Side-chain substitutions in a minibinder against a HEPN domain protein

The target is a HEPN domain-containing protein from Candidatus Woesearchaeota, and the sequence shown may be one domain of it.

Target sequence: MKLKELFEKRLLRKIPKDLDKSKKSLEISKKYLNDCKKLIIIPGFNLVILSAYTSMFHAARALLYKDGIQEKSHYAVFVYLKDKYANDIGNELLFEFNNAREQRHDGLYGLESEFNEDDAKHIVNIAESFYKKINEILK

The starting design is a helical minibinder of 72 residues: SNMGKPLNDEEFIDFLVGKAKEIKEKHGLSDDQLTEVVFRIYELYYHHPELKLSKADVIELYHQYAREVLAR

Here is the predicted structure of the unmutated complex.
Amino acid sequence: MKLKELFEKRLLRKIPKDLDKSKKSLEISKKYLNDCKKLIIIPGFNLVILSAYTSMFHAARALLYKDGIQEKSHYAVFVYLKDKYANDIGNELLFEFNNAREQRHDGLYGLESEFNEDDAKHIVNIAESFYKKINEILK
Amino acid sequence: SNMGKPLNDEEFIDFLVGKAKEIKEKHGLSDDQLTEVVFRIYELYYHHPELKLSKADVIELYHQYAREVLAR
Repeated sequence: MKLKELFEKRLLRKIPKDLDKSKKSLEISKKYLNDCKKLIIIPGFNLVILSAYTSMFHAARALLYKDGIQEKSHYAVFVYLKDKYANDIGNELLFEFNNAREQRHDGLYGLESEFNEDDAKHIVNIAESFYKKINEILK
Repeated sequence: SNMGKPLNDEEFIDFLVGKAKEIKEKHGLSDDQLTEVVFRIYELYYHHPELKLSKADVIELYHQYAREVLAR
């Protein structure tokens, strides 16, 4: 789905730019990033997926608040970033962000054996890289 | 030191994670059951900051939720 279609369907809306909410959203992102690094020792690893993805989502929202964009779906956030921030964040990190969104969704319906410790370590590394890129953009 | 003192965010996550193995072993929880119990306490802390959970509260919640998941 293209960016113009998301605005037409009101899955993205223009709002006033808000640098204070942008900064707060980035702080929330950092908190979830720190949590997922500690939660990795819990067997099952579903909490790591949830906390790592939640960190990435709030980092992405920090960019949306800066740009004056309100999202109505998680997928719309990915499309917005892919259109506006591919050169800054990188296509590989954006692919991983969308993959984490899908893994979080599948985790609600998935079996315990699909997500191992190496997968958890990978998503934590992705979440940290994603946070750092967005923190650099927002400086 | 004070088991009744409200936890800050760093103390909370450290204590929650640090107790998980003991609770799993004491109650005979599966990995999935442990994850559910940990998740419920984690979400309770962040969504209900007015409860001002202490170490003692986290221990009580661990035992309560462990018994609930075993009773299903």

The site on the target comprises a helical stretch carrying Lys31, Tyr32, Asp35, Lys38 and Leu39, a loop containing Ile41, Ile42 and Pro43, and a further helix carrying Asn46, Leu47 and Leu50. The binder meets it with its first two helices. All structures and binding effects here are model predictions, and experiments might show something different.

Each trial makes substitutions in the reference, meaning the best design so far, and is compared with it.

Trial 1. Changing Glu25 to Asp and Tyr46 to Arg is predicted to make the binder more potent than the starting design. On the binder's second helix, Tyr46 lies against target Lys31 and hydrogen-bonds to target Asp35. Arginine instead forms a salt bridge with Asp35 and rests on target Tyr32. Position 25 makes no lasting contact with either side chain, so the new charge pair is the likelier cause. Both substitutions are kept.

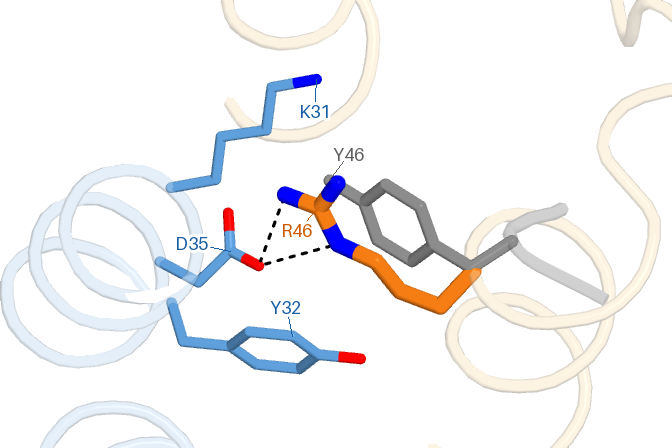
Binder Tyr46 to Arg beside target Lys31, Tyr32 and Asp35, with the old side chain gray, the new one orange and target residues blue. Throughout, dashed lines are the polar contacts of just the one model drawn; only those that persist from model to model count as bonds in the text.

Trial 2. With Asp9 to Asn and Tyr42 to Ala, predicted binding appears greatly diminished, and no reliable pose emerges. Asparagine cannot sustain the salt bridge from the binder's first helix to target Lys31. Alanine, on the second helix, lacks the ring that covers target Asp35 and Leu39 and the hydroxyl that bonds to Asp35. Either loss could be responsible, and the reference stands.

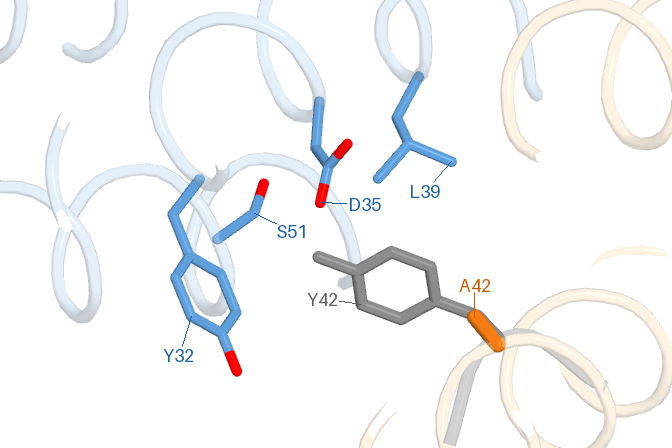
Binder Tyr42 to Ala, laid onto the earlier design's pose, with target Tyr32, Asp35, Leu39 and Ser51.

Trial 3. For Val38 to Ile and Arg46 to Tyr, the computed interface is likely far worse than that of the reference. The model cannot place this binder with confidence. Tyrosine gives up the salt bridge, yet the starting design docks with it, so the bulkier branched residue at binder position 38 may also sit badly against target Ile42 and Leu47. Neither substitution is kept.

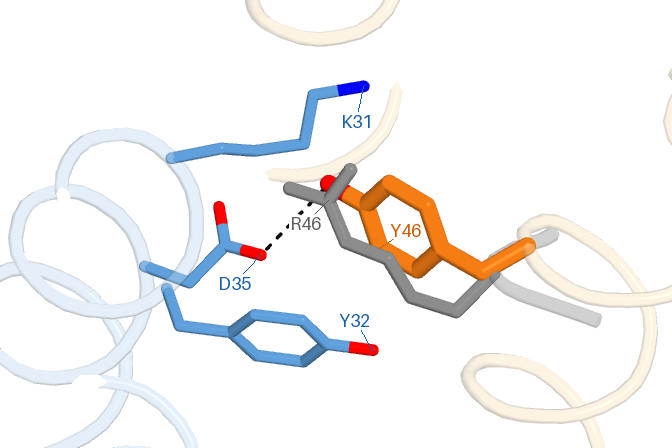
Binder Arg46 to Tyr, with target Lys31, Tyr32 and Asp35.

Trial 4. Phe39 to Met and Glu43 to Leu, both on the second helix, are predicted to render the binder much more potent. Binder Phe39 touches target Leu47, Leu50 and Tyr109, whereas methionine lies on Asn46 and Leu47. Binder Glu43 only grazes Leu50, but leucine packs against it, and binder Tyr42 now reaches Leu47. Replacing a carboxylate with hydrocarbon plausibly suits this nonpolar patch, although the substitutions are not separated. This design becomes the reference.

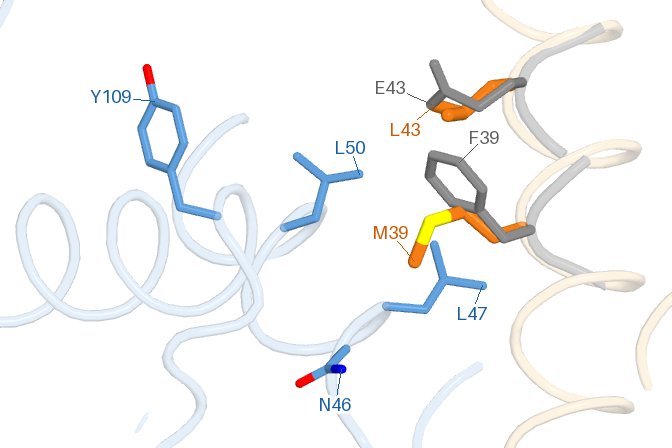
Binder Phe39 to Met and Glu43 to Leu, with target Asn46, Leu47, Leu50 and Tyr109.

Trial 5. In the presence of Ile13 to Val and Tyr42 to Met, modelled binding appears much weaker, with no dependable pose. In the reference, Ile13 of the binder's first helix lies across target Asp35, Lys38 and Leu39, and binder Tyr42 also covers Asp35 and Leu39. Trimming both may leave their shared surface poorly filled. The variant is discarded.

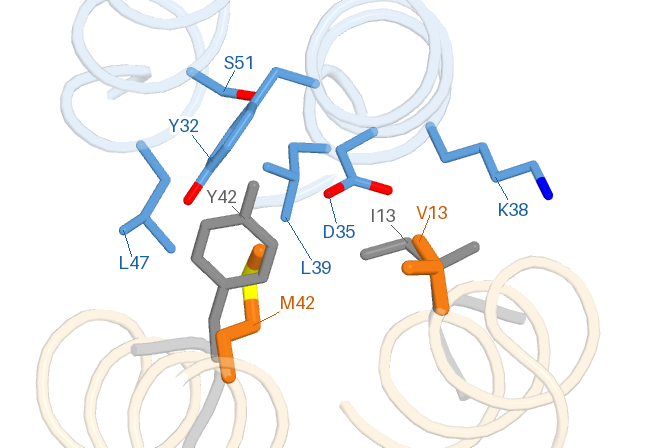
Binder Tyr42 to Met and Ile13 to Val, with target Tyr32, Asp35, Lys38, Leu39, Leu47 and Ser51.

Trial 6. Lys24 to Arg with Val38 to Met gives a predicted interface far poorer than the reference. Neither residue at binder position 24 holds a contact. Binder Met38 keeps target Ile42 but loses Leu47. Binder Val17 gains Ile42, while binder Leu34 and Tyr42 leave target Pro43 and Leu39, respectively. The longer side chain seems to unsettle these neighbours, and the reference is retained.

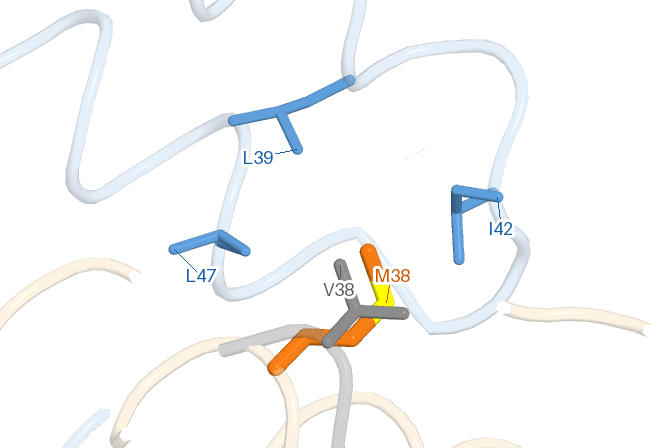
Binder Val38 to Met, with target Leu39, Ile42 and Leu47.

Trial 7. His27 to Tyr, Met39 to Phe and Arg46 to Tyr are expected to render the binder far less potent. Binder position 27 stays out of steady contact, and Phe39 trades target Asn46 for Leu50. Binder Tyr46 relieves arginine's like-charge approach to target Lys31 but reduces the Asp35 salt bridge to a hydrogen bond, probably a poor exchange. Binder Val38 also loses target Ile42. None of the three is kept.

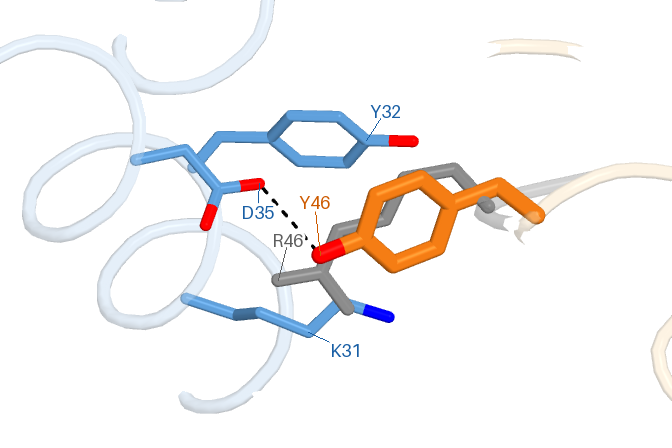
Binder Arg46 to Tyr, with target Lys31, Tyr32 and Asp35.

Trial 8. With Met39 to Phe, Arg46 to Tyr and Lys55 to Gly, computed binding appears sharply diminished. Binder Phe39 reaches target Leu47, Leu50 and Leu108, but Tyr46 again cannot pair charges with target Asp35. Position 55, on the binder's third helix, has no stable target contact, though glycine could loosen that helix. The substitutions shared with trial 7 are the natural suspects, and the reference holds.

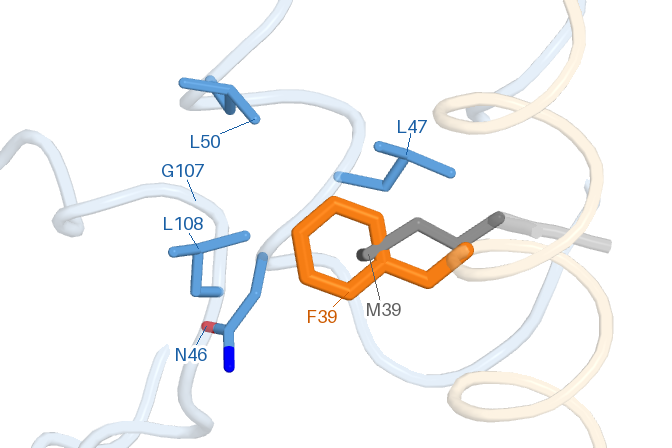
Binder Met39 to Phe, with target Asn46, Leu47, Leu50, Gly107 and Leu108.

Trial 9. For Val38 to Met and Leu43 to Glu, the modelled interface is likely much worse. Binder Met38 keeps both of valine's partners, and Glu43 still touches target Leu50, now placing a charge beside a nonpolar side chain. As in trial 6, binder Val17 gains target Ile42 and binder Leu34 loses Pro43, while Val17 also leaves target Leu39. The charge and the repacking could each contribute. The variant is dropped.

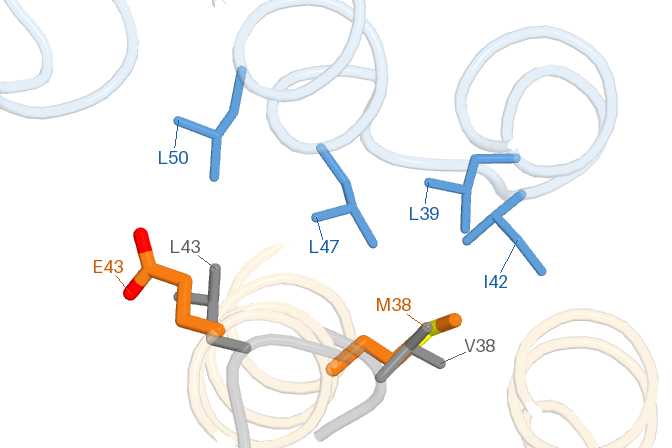
Binder Val38 to Met and Leu43 to Glu, with target Leu39, Ile42, Leu47 and Leu50.

Trial 10. Ile13 to Val and Met39 to Phe are predicted to leave the binder far less potent. Shorter by one carbon, binder Val13 keeps target Lys38 and Leu39 but no longer reaches Asp35. Binder Phe39 returns to target Leu47 and Leu50. These modest changes do not clearly explain so large a decline. The reference is unchanged.

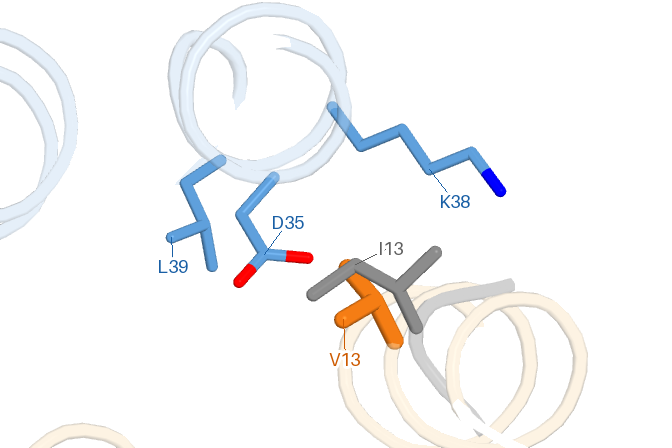
Binder Ile13 to Val, with target Asp35, Lys38 and Leu39.

Trial 11. In the presence of Ile13 to Val, Met39 to Phe and Tyr42 to Met, predicted binding appears greatly reduced. No trustworthy pose is found, so new contacts cannot be read. Adding an aromatic ring at binder position 39 fails to rescue the pair of substitutions from trial 5, and this variant is also set aside.

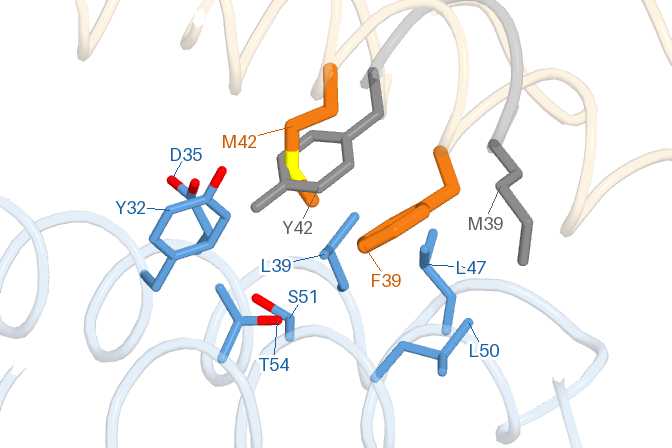
Binder Tyr42 to Met and Met39 to Phe, with target Tyr32, Asp35, Leu39, Leu47, Leu50, Ser51 and Thr54.

Trial 12. Tyr42 to Met with Arg46 to Tyr yields a computed interface far below the reference. Binder Met42 retains target Tyr32, Asp35 and Leu39 but misses Leu47. Target Asp35 loses both its hydrogen bond from position 42 and its salt bridge, and tyrosine's single new hydrogen bond may not compensate. Binder Asp32 and Thr35 gain target Asn46, while binder Leu34 and Thr35 release Pro43. Neither substitution is kept.

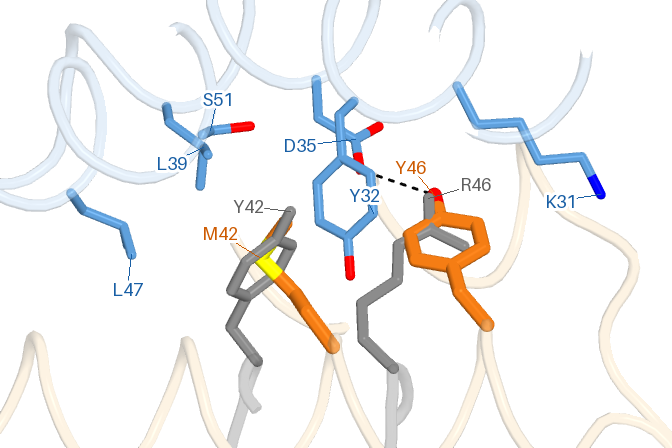
Binder Tyr42 to Met and Arg46 to Tyr, with target Lys31, Tyr32, Asp35, Leu39, Leu47 and Ser51.

Trial 13. Ile13 to Val and Arg46 to Tyr are expected to make the binder much less potent. Binder Val13 touches only target Lys38, and binder Tyr46 offers only a hydrogen bond to target Asp35. Both helices thus lose contacts around the same aspartate, which probably accounts for the decline. The reference stays.

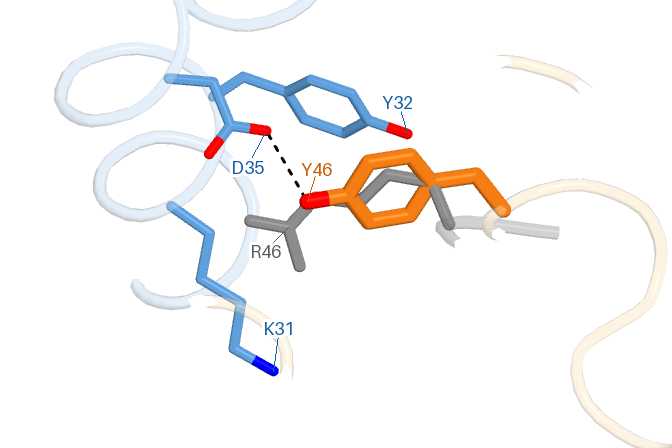
Binder Arg46 to Tyr, with target Lys31, Tyr32 and Asp35.

Trial 14. With Val38 to Met, Met39 to Phe and Tyr42 to Met, predicted binding appears greatly enhanced. Binder Met38 lies on target Ile42 and Leu47, and Phe39 on Leu47 and Leu50. Binder Met42 gives up the hydrogen bond to target Asp35 but keeps all of tyrosine's packing partners. Binder Lys24 now meets target Pro43, and binder Asp32 and Thr35 engage Asn46, although Thr35 loses its bond to the Pro43 backbone and binder Val17 leaves target Leu39.

Each of these substitutions has appeared in much poorer variants, so the benefit seems to belong to the combination. Positions 38 and 42 lie one helical turn apart, and flexible methionine at 42 may make room for a longer residue at 38. All three are carried forward.

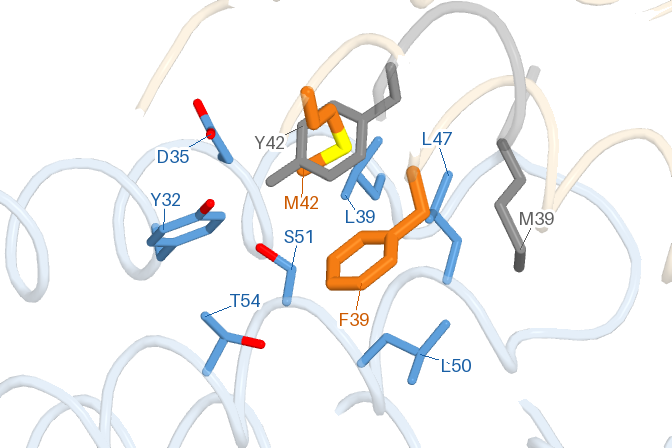
Binder Tyr42 to Met and Met39 to Phe, with target Tyr32, Asp35, Leu39, Leu47, Leu50, Ser51 and Thr54.

Trial 15. For Arg46 to Tyr and His47 to Asn, the predicted interface is likely worse than the new reference. Binder Tyr46 packs well but lacks the salt bridge. Next to it, His47 rests on target Ile28 and Tyr32 and hydrogen-bonds to the latter, whereas the smaller asparagine holds no contact. Binder Met42 also loses target Leu47. Added packing by binder Ile13 and Asp14 apparently cannot offset these losses, and the reference stands.

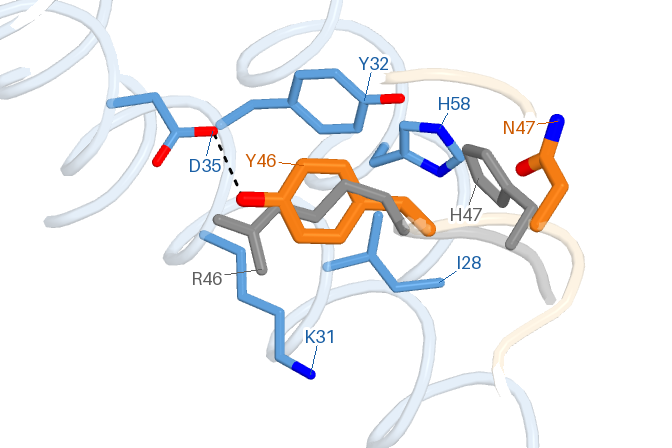
Binder Arg46 to Tyr and His47 to Asn, with target Ile28, Lys31, Tyr32, Asp35 and His58.

Trial 16. Ile13 to Arg, Phe39 to Met and Arg46 to Tyr are predicted to render the binder far less potent, leaving its pose uncertain. Arginine at binder position 13 would bring a positive charge near target Lys38, while the other substitutions remove the ring on target Leu50 and the salt bridge to Asp35. Their effects cannot be separated, and none is kept.

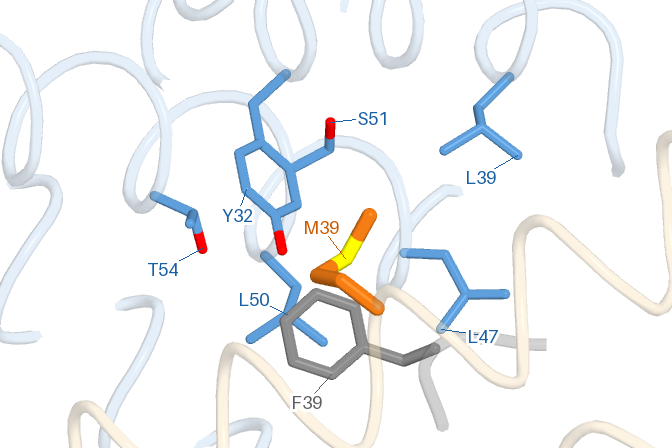
Binder Phe39 to Met, with target Tyr32, Leu39, Leu47, Leu50, Ser51 and Thr54.

Trial 17. In the presence of Lys24 to Gln and Asp32 to Asn, modelled binding appears essentially unaffected. Binder Gln24 only brushes target Pro43, where lysine packs, and binder Asn32 preserves the hydrogen bond to target Asn46. Neither original charge seems essential. With no clear gain, the reference is retained.

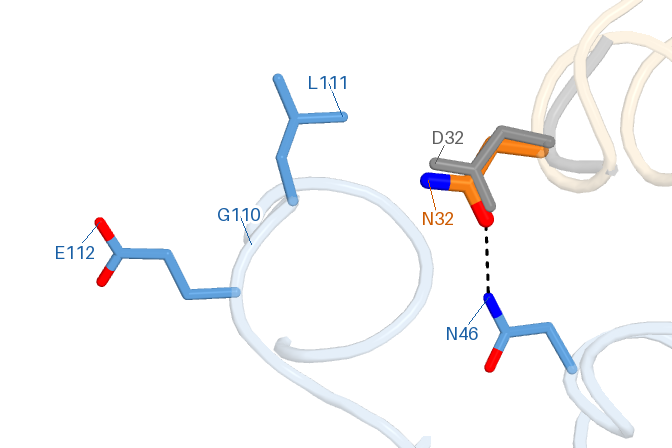
Binder Asp32 to Asn, with target Asn46, Gly110, Leu111 and Glu112.

Trial 18. Val17 to Glu, Ala20 to Met and Asp31 to Ile give a computed interface far worse than the reference, with no convincing pose. These binder positions face the target loop at Ile41, Ile42 and Pro43, respectively. Glutamate would put a charge against isoleucine, and methionine may crowd the space that alanine leaves, but no single cause is established. The variant is discarded.

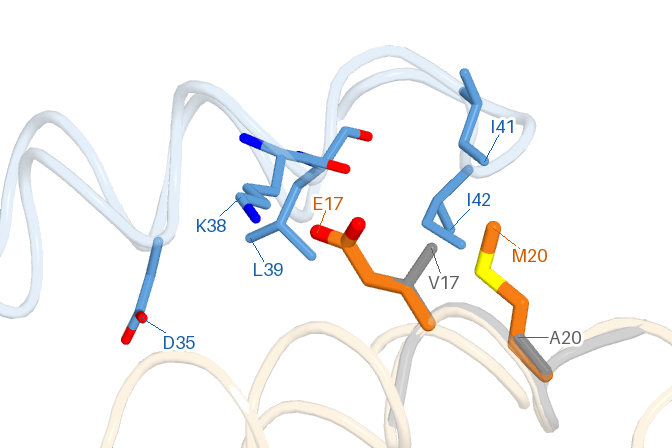
Binder Val17 to Glu and Ala20 to Met, laid onto the earlier design's pose, with target Asp35, Lys38, Leu39, Ile41 and Ile42.

The best design is that of trial 14, whose interface is confidently modelled and predicted to be far better than the starting one. It carries Glu25 to Asp, Val38 to Met, Tyr42 to Met, Glu43 to Leu and Tyr46 to Arg, with the original Phe39 restored.

Final sequence: SNMGKPLNDEEFIDFLVGKAKEIKDKHGLSDDQLTEVMFRIMLLYRHHPELKLSKADVIELYHQYAREVLAR

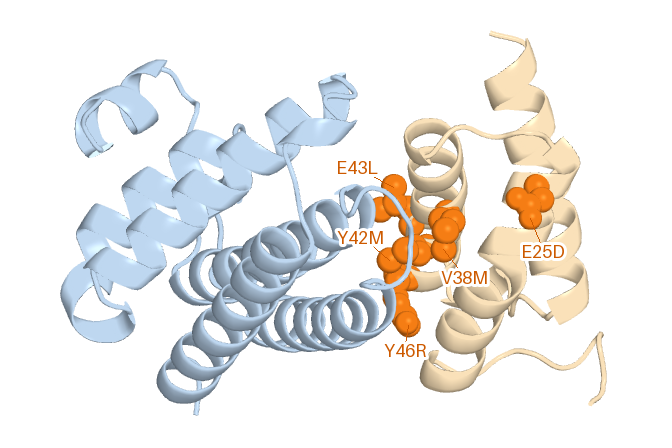
The final complex, with the target pale blue, the binder pale orange and side chains that differ from the start as orange spheres.

For this target, the predictions favor a nonpolar second helix over Leu39, Ile42, Leu47 and Leu50. The binder best supplies it with Met38, Phe39 and Met42 as a set, with Leu43 alongside. At that helix's end, they favor binder Arg46 paired with target Asp35 and binder His47 against target Ile28 and Tyr32. On the first helix, the best design keeps Ile13 and Val17 for packing, and acidic Asp9, Glu10 and Asp14 opposite target Lys31 and Lys38. Binder position 32 accepts either aspartate or asparagine as a partner for target Asn46.

The predictions weigh against tyrosine at binder position 46, valine or arginine at 13, glutamate at 17 or 43, alanine at 42, and introducing methionine at 38 or 42 without the rest of its set. Every trial combines substitutions, so these cautions are inferences from combinations.